Designing a minibinder for a DUF3757 domain

This site asks a binder to cover exposed aromatic side chains on a β-sheet while also satisfying the charged groups that lie among them. Burying a ring is favorable, but burying a charge without a partner is costly. The target is a DUF3757 domain-containing protein from Pseudomonadota, and the binder has 68 residues.

Target sequence: MYISKKLTVFFSVLSVINTVYAEDHFCPSADLVKKNEKNVQAWENNKLYWQIGYRGWPYAEQIGFDQAFFFPKTHKLDCRYKWINPQQPGTYLWTSVLLSPDANAIVEVSGTNWSKKEDFYNCTSGRPETCAFKIKLKKTP

Starting binder: MKRYEIKKEFAEPVQVFFSRMADFEKVAFSIHLAPGNPDRVYVDVDFSNADDELYEAFEEFIKDLKKR

Modelled complex:
């Protein structure tokens, strides 16, 4: 009878269980950055390694994401965070977190929230998840 | 540690400069409101691990900002 046909349908159903992998990546959450504020080594977040780019972040009671920067000439992605002092309104401290470089990868900004400036892009939409970027493997010449 | 006083509106260009010129652990900086002067900020920079080229580039950059 149709046992072989039913097995064929069964094999077709089992052939591939794939989800489209979203290659978008984002700056770390402000909470994770705060957790690592005194860490001088690279730390992992979502398969990427991050490191404090500036050490001017002495005392943050609360920090928030400010914006992301991308510099095409150097392929640097820099995530900037701000600290608001509620006891001195209008006082801001800024800290940056750099994506660790990978000689085998190229960074590209993704989505519509990036603005092109003269020699950089920035993303000011206010949340890390709205400032997407992609990681691509370099092609061998 | 060296302190620079600039117009508050130039805080963003300073952060872009350091983001553009950043290399891991070479520079630490912070930006604070200047007490008693709501239109100005202090930029404190630790150049102890910076090479001379970064220091000279920043000095030239900040001098140009102060002319504006």
């Amino acid at each position: 009878m149709y046992i072989s046909k039913k097995l064929t349908v069964f094999f077709s159903v089992l052939s591939v269980i794939n989800t489209v992998y979203a290659e978008d990546h984002f700056c770390p959450s402000a909470d994770l950055v705060k957790k690592n504020e005194k860490n001088v080594q690279a730390w992992e977040n979502n398969k990427l390694y991050w490191q404090i780019g500036y050490r001017g972040w002495p005392y943050a009671e609360q920090i928030g994401f400010d914006q992301a920067f991308f510099f095409p000439k150097t392929h640097k992605l820099d995530c900037r965070y701000k600290w608001i002092n509620p006891q001195q309104p209008g006082t801001y401290l800024w800290t940056s977190v750099l994506l660790s470089p990978d000689a085998n990868a190229i960074v590209e900004v993704s989505g519509t929230n990036w603005s092109k400036k003269e020699d950089f892009y920035n993303c000011t939409s206010g949340r890390p998840e709205t400032c997407a970027f992609k990681i691509k493997l370099k092609k061998t010449p | 540690m060296k302190r620079y006083e600039i117009k508050k509106e130039f805080a963003e260009p300073v952060q872009v400069f350091f983001s553009r010129m950043a290399d891991f652990e070479k520079v630490a900086f912070s930006i604070h409101l200047a007490p008693g002067n709501p239109d100005r900020v202090y930029v404190d920079v630790d150049f102890s691990n910076a090479d001379d080229e970064l220091y000279e580039a920043f000095e030239e950059f900040i001098k140009d900002l102060k002319k504006r």

All structures and outcomes here are computed, with no experiment behind them. Binder residues discussed below are numbered 35 or lower, and target residues 42 or higher. The binder starts out touching the target with its first helix, the following loop and its second strand. Each variant is built on the current lead and compared with it.

The first variant combines S19→N, E25→P and V27→I. Helix residue S19 hydrogen-bonds to target Y54 and D78 and packs on F71. In the loop, E25 pairs with R55, and V27 grazes G53, Y54 and R55. The set is predicted to destabilize the complex, and no reliable pose emerges. Crowding at position 19 or the lost salt bridge could be responsible.

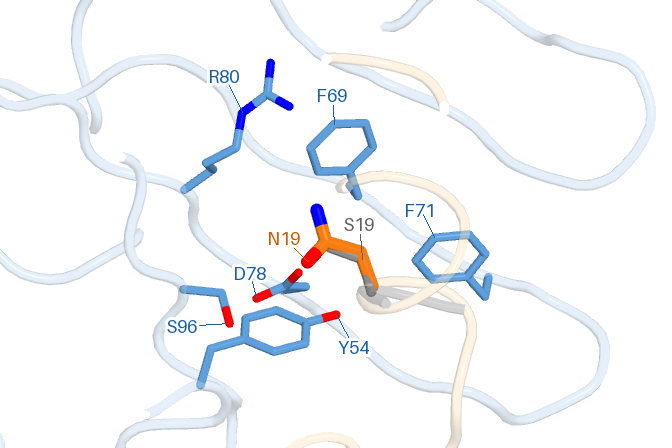
S19→N near target Y54, F71 and D78, with the old side chain gray, the new one orange and target residues blue. In every panel, a dashed line is a polar contact in that particular model; some don't hold up in repeat predictions, and the text doesn't count them.

Next come A11→E, A28→Q and F29→A. A11 on the helix has no steady contact, while loop residues A28 and F29 rest on target R55 and Y54, respectively. The variant is predicted to stabilize the complex and becomes the current lead. Q28 packs on Y54 and hydrogen-bonds to the R55 backbone, A29 meets W94, and E11 brushes it. Removing the bulky ring may let the loop settle differently, though E12 and Q15 give up their bonds to R80 as S19 gains one.

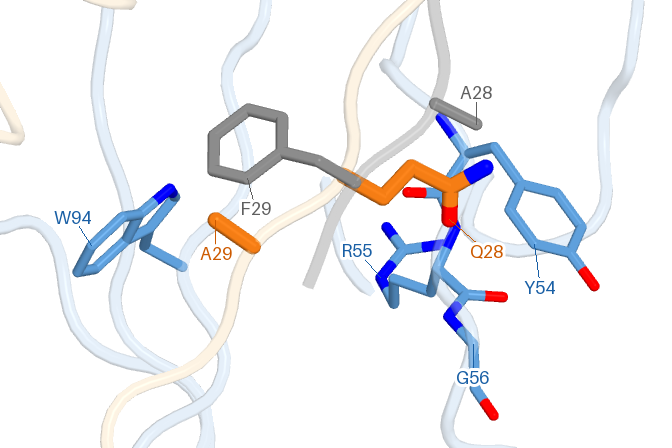
F29→A and A28→Q beside target Y54, R55 and W94.

F24→Y and L33→Q alter a loop ring lying on target S96 and a strand residue lying on G90. Predicted stability is about the same, so the lead stays. Y24 packs on G53 and L98, and Q33 makes a backbone hydrogen bond with G90, apparently an even trade.

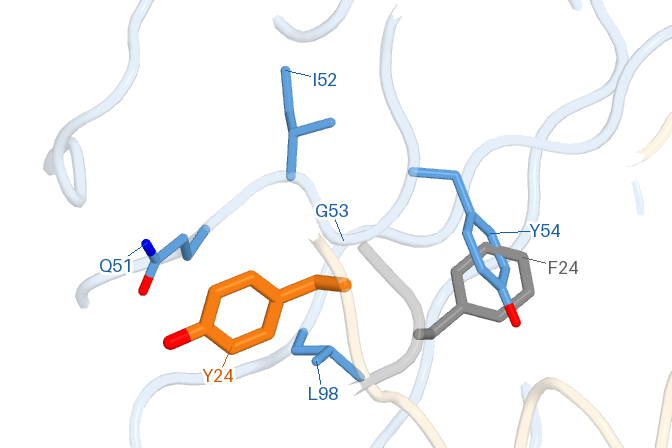
F24→Y near target G53 and L98.

S19→P, R20→Q and M21→R change three consecutive helix residues. S19 now sits against target F69 and F71 and bonds to K76, D78 and R80; R20 lies on F71 and pairs with D119; M21 skims K76. Strong destabilization is predicted, with no dependable pose. Proline probably disrupts the helix, and glutamine cannot supply the charge for D119.

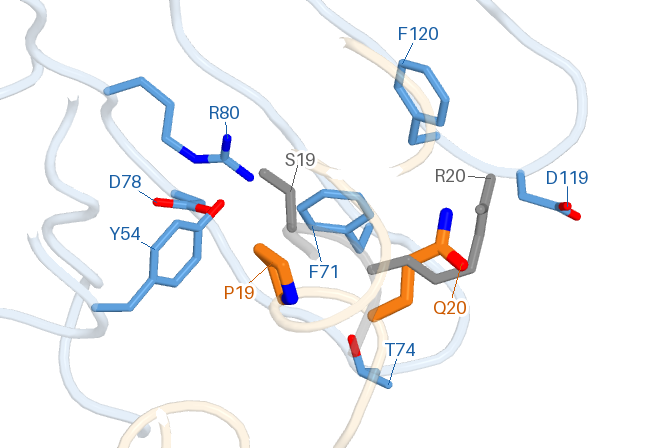
S19→P and R20→Q near target F71, D78 and D119.

E11→N and M21→I replace helix residues that only graze target W94 and K76, respectively. The pair is predicted to destabilize the complex greatly, leaving its arrangement uncertain. Such light contacts do not explain the result.

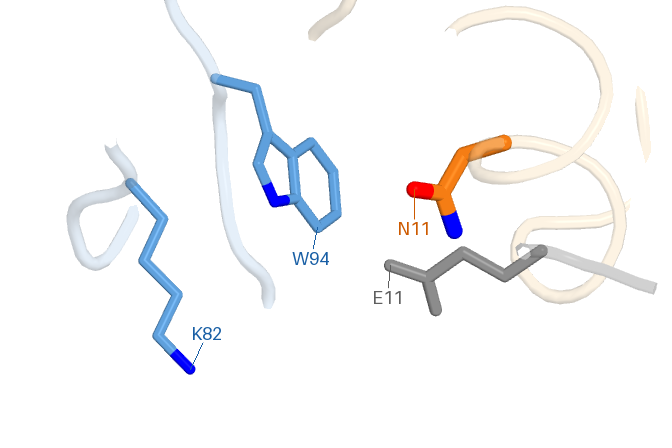
E11→N near target K82 and W94.

In F18→P, R20→I and M21→E, the original residues pack on target W94, bridge to D119 and brush K76, respectively. The model predicts severe destabilization and cannot place the binder with confidence. A proline within the helix and the loss of the arginine are both plausible causes.

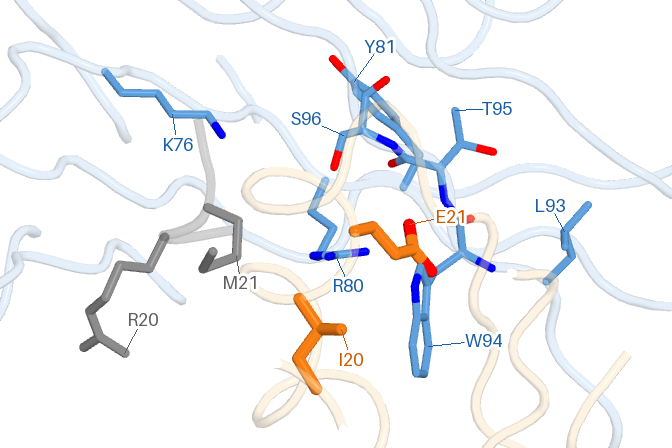
R20→I and M21→E, with target K76, R80 and W94.

V16→Y, M21→Q and H32→Y follow. Helix residue V16 nestles against target F69 and F120, M21 lightly meets K76, and strand residue H32 packs on T91. Together they are predicted to destabilize the complex sharply, without a trustworthy pose. Tyrosine may be too large for the space that valine fills.

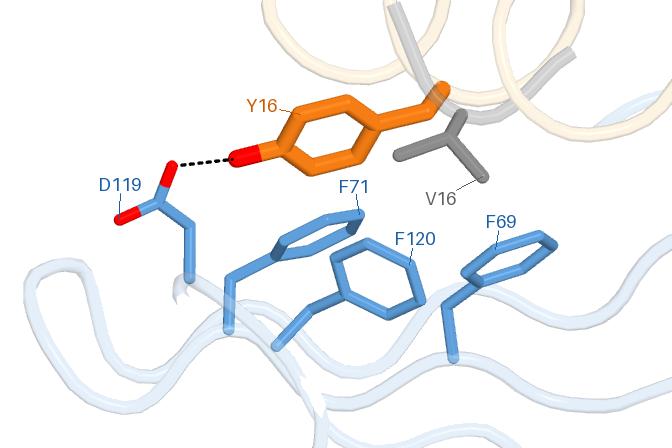
V16→Y beside target F69 and F120.

Another variant carries E11→R, S19→D and Q28→A. E11 grazes target W94, S19 bonds to D78 and its neighbors, and Q28 engages Y54 and the R55 backbone. A large loss of stability is predicted, and the pose is unresolved. Aspartate at 19 would face the like charge of D78, while alanine cannot keep the side-chain bond of Q28.

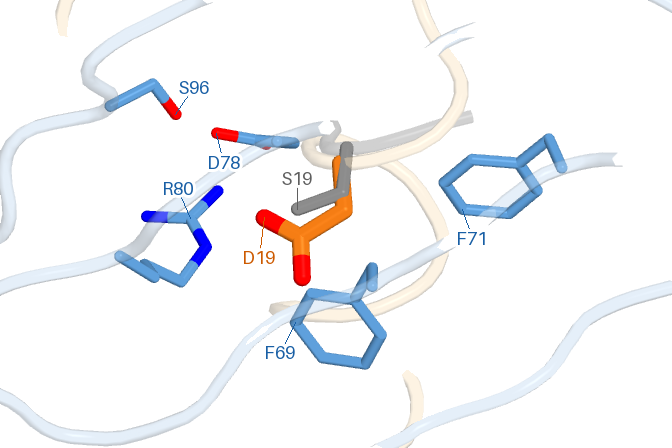
S19→D near target F71, D78 and R80.

E12→D, I31→D and L33→Y span helix and strand. E12 just reaches target N122, I31 bonds backbone to backbone with Y92 and packs on W94, and L33 rests on G90. These are predicted to destabilize the complex. In a shifted pose, D12 pairs with R80 and D31 hydrogen-bonds to W94, but Y33 makes only glancing contacts and the Y92 backbone bond is gone. The new polar contacts seem not to repay the lost strand pairing.

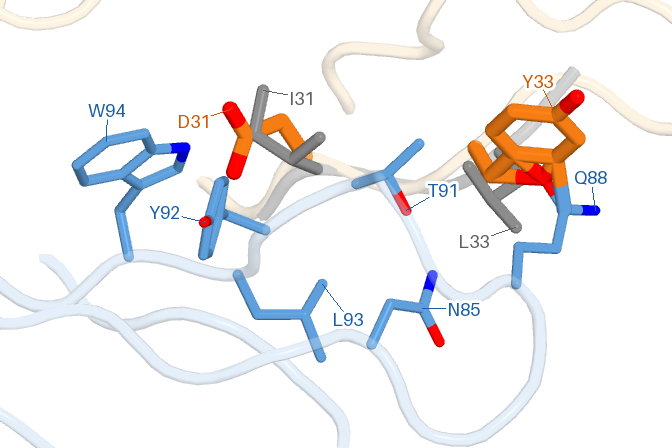
I31→D and L33→Y near target T91, Y92 and W94.

With E11→Q, R20→G and Q28→S, the affected contacts are a light touch on target W94, the F71 packing and D119 salt bridge, and the hold on Y54 and R55. The prediction is a less stable complex. Q11 has no steady partner, G20 scarcely reaches F71, and S28 keeps Y54 but loses the R55 bond. Shorter side chains at 20 and 28 probably give up too much.

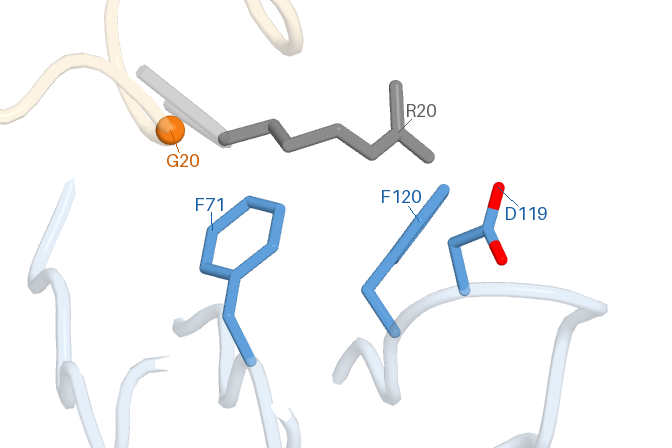
R20→G near target F71, D119 and F120.

F18→W, S30→A and I31→V act on residues around target W94: F18 and I31 pack on it, I31 also bonds to the Y92 backbone, and strand residue S30 lies on L93. The trio is predicted to stabilize the complex and becomes the current lead. Yet W18 only brushes R80, A30 brushes L93, and V31 brushes Y92 and W94. These sparser contacts do not account for the gain.

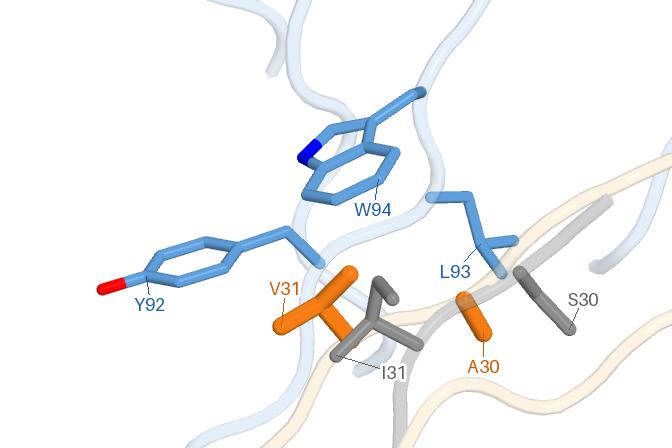
I31→V and S30→A beside target Y92, L93 and W94.

D23→L, F24→Y and E25→L rework the loop, where D23 skims target G53 and L98, F24 packs on Q51, and E25 has no steady partner. Destabilization is predicted. The binder shifts, with Y24 bonding to the Y54 backbone and packing on D78, S96 and L98, while the leucines touch little. S19, R20 and A22 all lose backbone hydrogen bonds to K76, which likely outweighs the new packing.

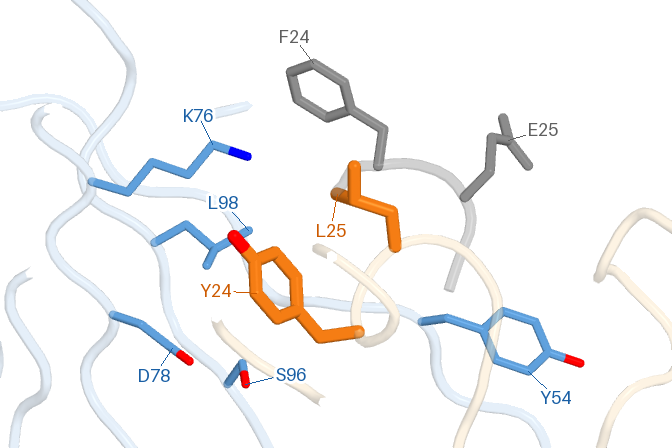
F24→Y and E25→L near target Y54, K76 and L98.

V31→I and L33→K change strand residues in loose contact with target Y92 and W94, and with G90, respectively. They are predicted to destabilize the complex heavily, and no convincing pose remains. Earlier leads carried I31, so suspicion leans toward the lysine, though the contacts offer no clear cause.

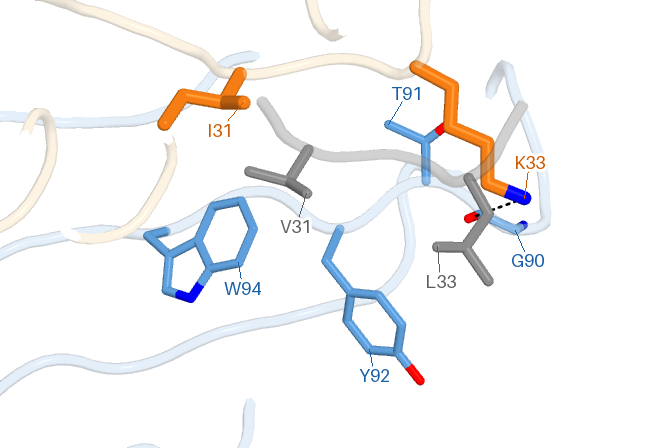
V31→I and L33→K near target G90, Y92 and W94.

The next set is E12→A, S19→R and A30→R. In this lead E12 pairs with target K117 and bonds to N122, S19 holds F69, F71, K76 and D78, and A30 grazes L93. The predicted destabilization is large, with no reliable placement. Arginine could complement D78 but probably cannot fit where serine does, and alanine forfeits the K117 salt bridge.

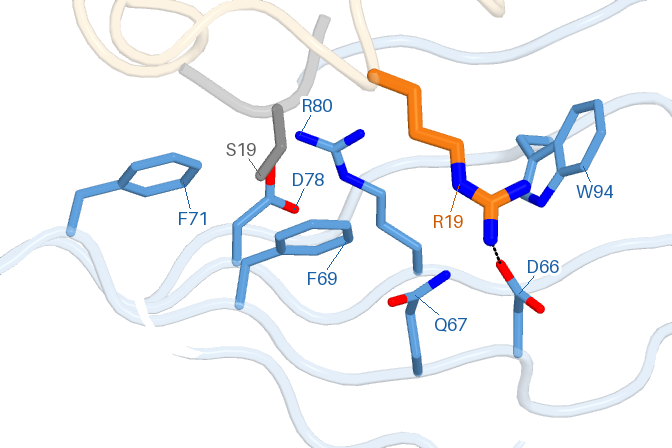
S19→R among target F69, F71, D78 and R80.

S19→F, E25→K and A29→T combine that same serine with two loop positions lacking steady contacts. This variant is predicted to destabilize the complex markedly, and its pose is uncertain. Despite the neighboring target rings, phenylalanine likely crowds the site, and it has no hydroxyl for D78.

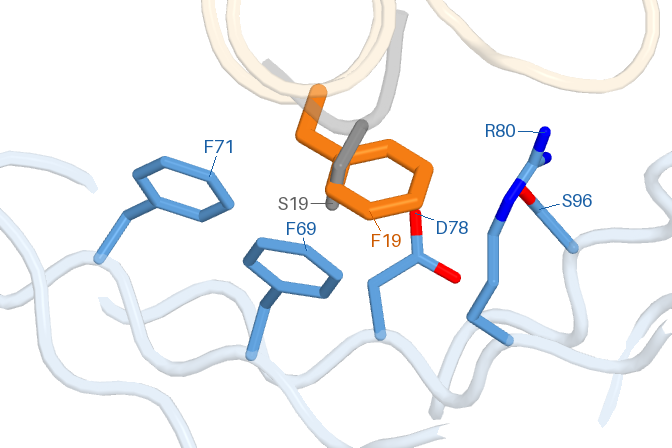
S19→F among target F69, F71 and D78.

D23→E and A30→I lengthen side chains that skim target G53 and L98, and L93, respectively. The pair is predicted to stabilize the complex and becomes the current lead. E23 still only brushes L98, but I30 packs on Y54. Elsewhere, E25 gains a backbone bond to Q51, and Q15 exchanges Q67 for Y92. A branched hydrophobic side chain suits a strand and can cover the tyrosine, making I30 the likelier contributor, though it is not tested alone.

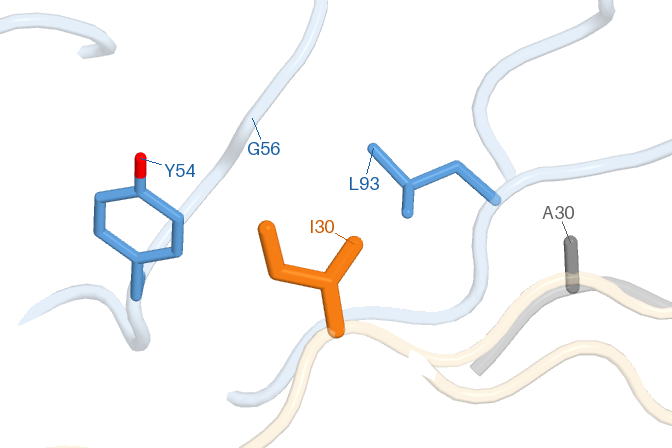
A30→I near target Y54, G56 and L93.

E11→P, F24→L and L33→I come next. E11 now hydrogen-bonds to target Y92, F24 is surrounded by A42, Q51 and L98 through P101, and L33 packs on Y92 and bonds to its backbone. A steep drop in stability is predicted, with no settled pose. Proline loses the side-chain bond, and leucine may underfill the ring's pocket.

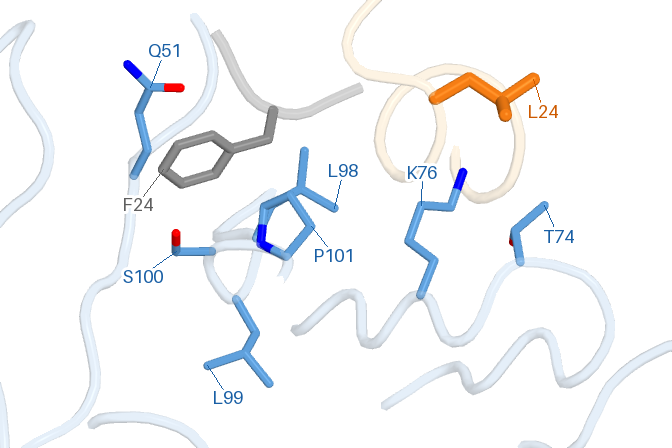
F24→L near target Q51, L98 and P101.

F24→G, V31→I and H32→S involve the same pocket, the backbone bond from V31 to target W94, and the packing of H32 on W57 and L93. They are predicted to destabilize the complex substantially. G24 has no steady contact, and the pose shifts so that I31 pairs with Y92 and S32 lies on T91. I30 leaves Y54, and L33 loses its backbone bond. The emptied pocket and slipped strand pairing probably both matter.

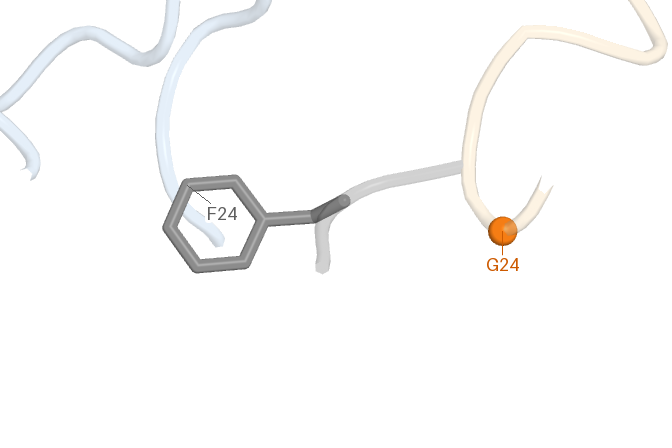
F24→G, with no target residue close enough to be drawn.

E12→A, S19→V and R20→Q alter the helix residues that engage target K117, D78 and D119, respectively. The model predicts major destabilization and finds no credible pose. Two salt bridges and a hydroxyl disappear together, so their costs cannot be separated.

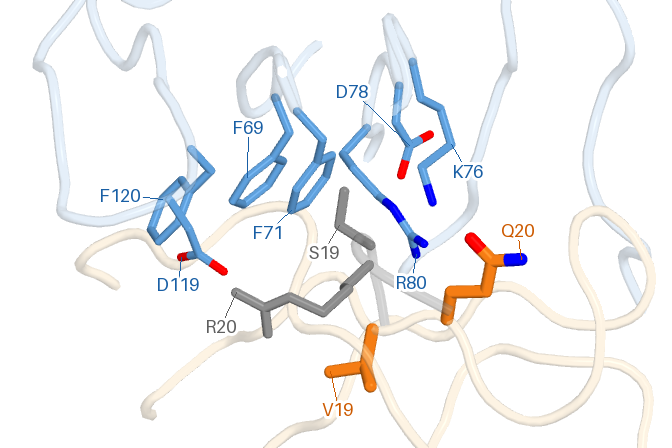
S19→V and R20→Q near target F71, D78 and D119.

The best design overall carries A11→E, F18→W, D23→E, A28→Q, F29→A, S30→I and I31→V. It is predicted to form a far more stable complex than the starting binder, with a confidently modelled interface.

Final binder: MKRYEIKKEFEEPVQVFWSRMAEFEKVQAIVHLAPGNPDRVYVDVDFSNADDELYEAFEEFIKDLKKR

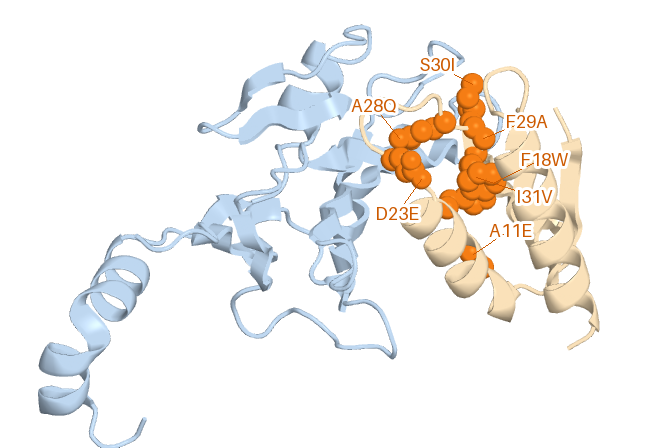
The final complex, with the target pale blue, the binder pale orange and side chains that differ from the start as orange spheres.

Because substitutions always come in groups, preferences at single positions remain inferences. On the helix, the predictions favor a compact hydrophobic residue at 16 against target F69 and F120, a small serine at 19 bonding to D78, and arginine at 20 lying on F71 and pairing with D119. Backbone bonds from 19, 20 and 22 hold K76. Around this core, E12 pairs with K117, E11 and Q15 bond to Y92, and Q15 and W18 pack on W94.

In the loop, they favor an aromatic ring at 24 near target Q51 and L98 through P101. On the strand, they favor isoleucine at 30 against Y54, H32 against W57 and L93, and hydrophobic residues at 31 and 33 whose backbones pair with W94 and Y92. The changes to avoid are helix prolines, bulk at 16, replacing S19 or R20, shrinking F24 and adding charge to the strand. Every variant that replaces M21 also fares badly in prediction, although that residue hardly touches the target.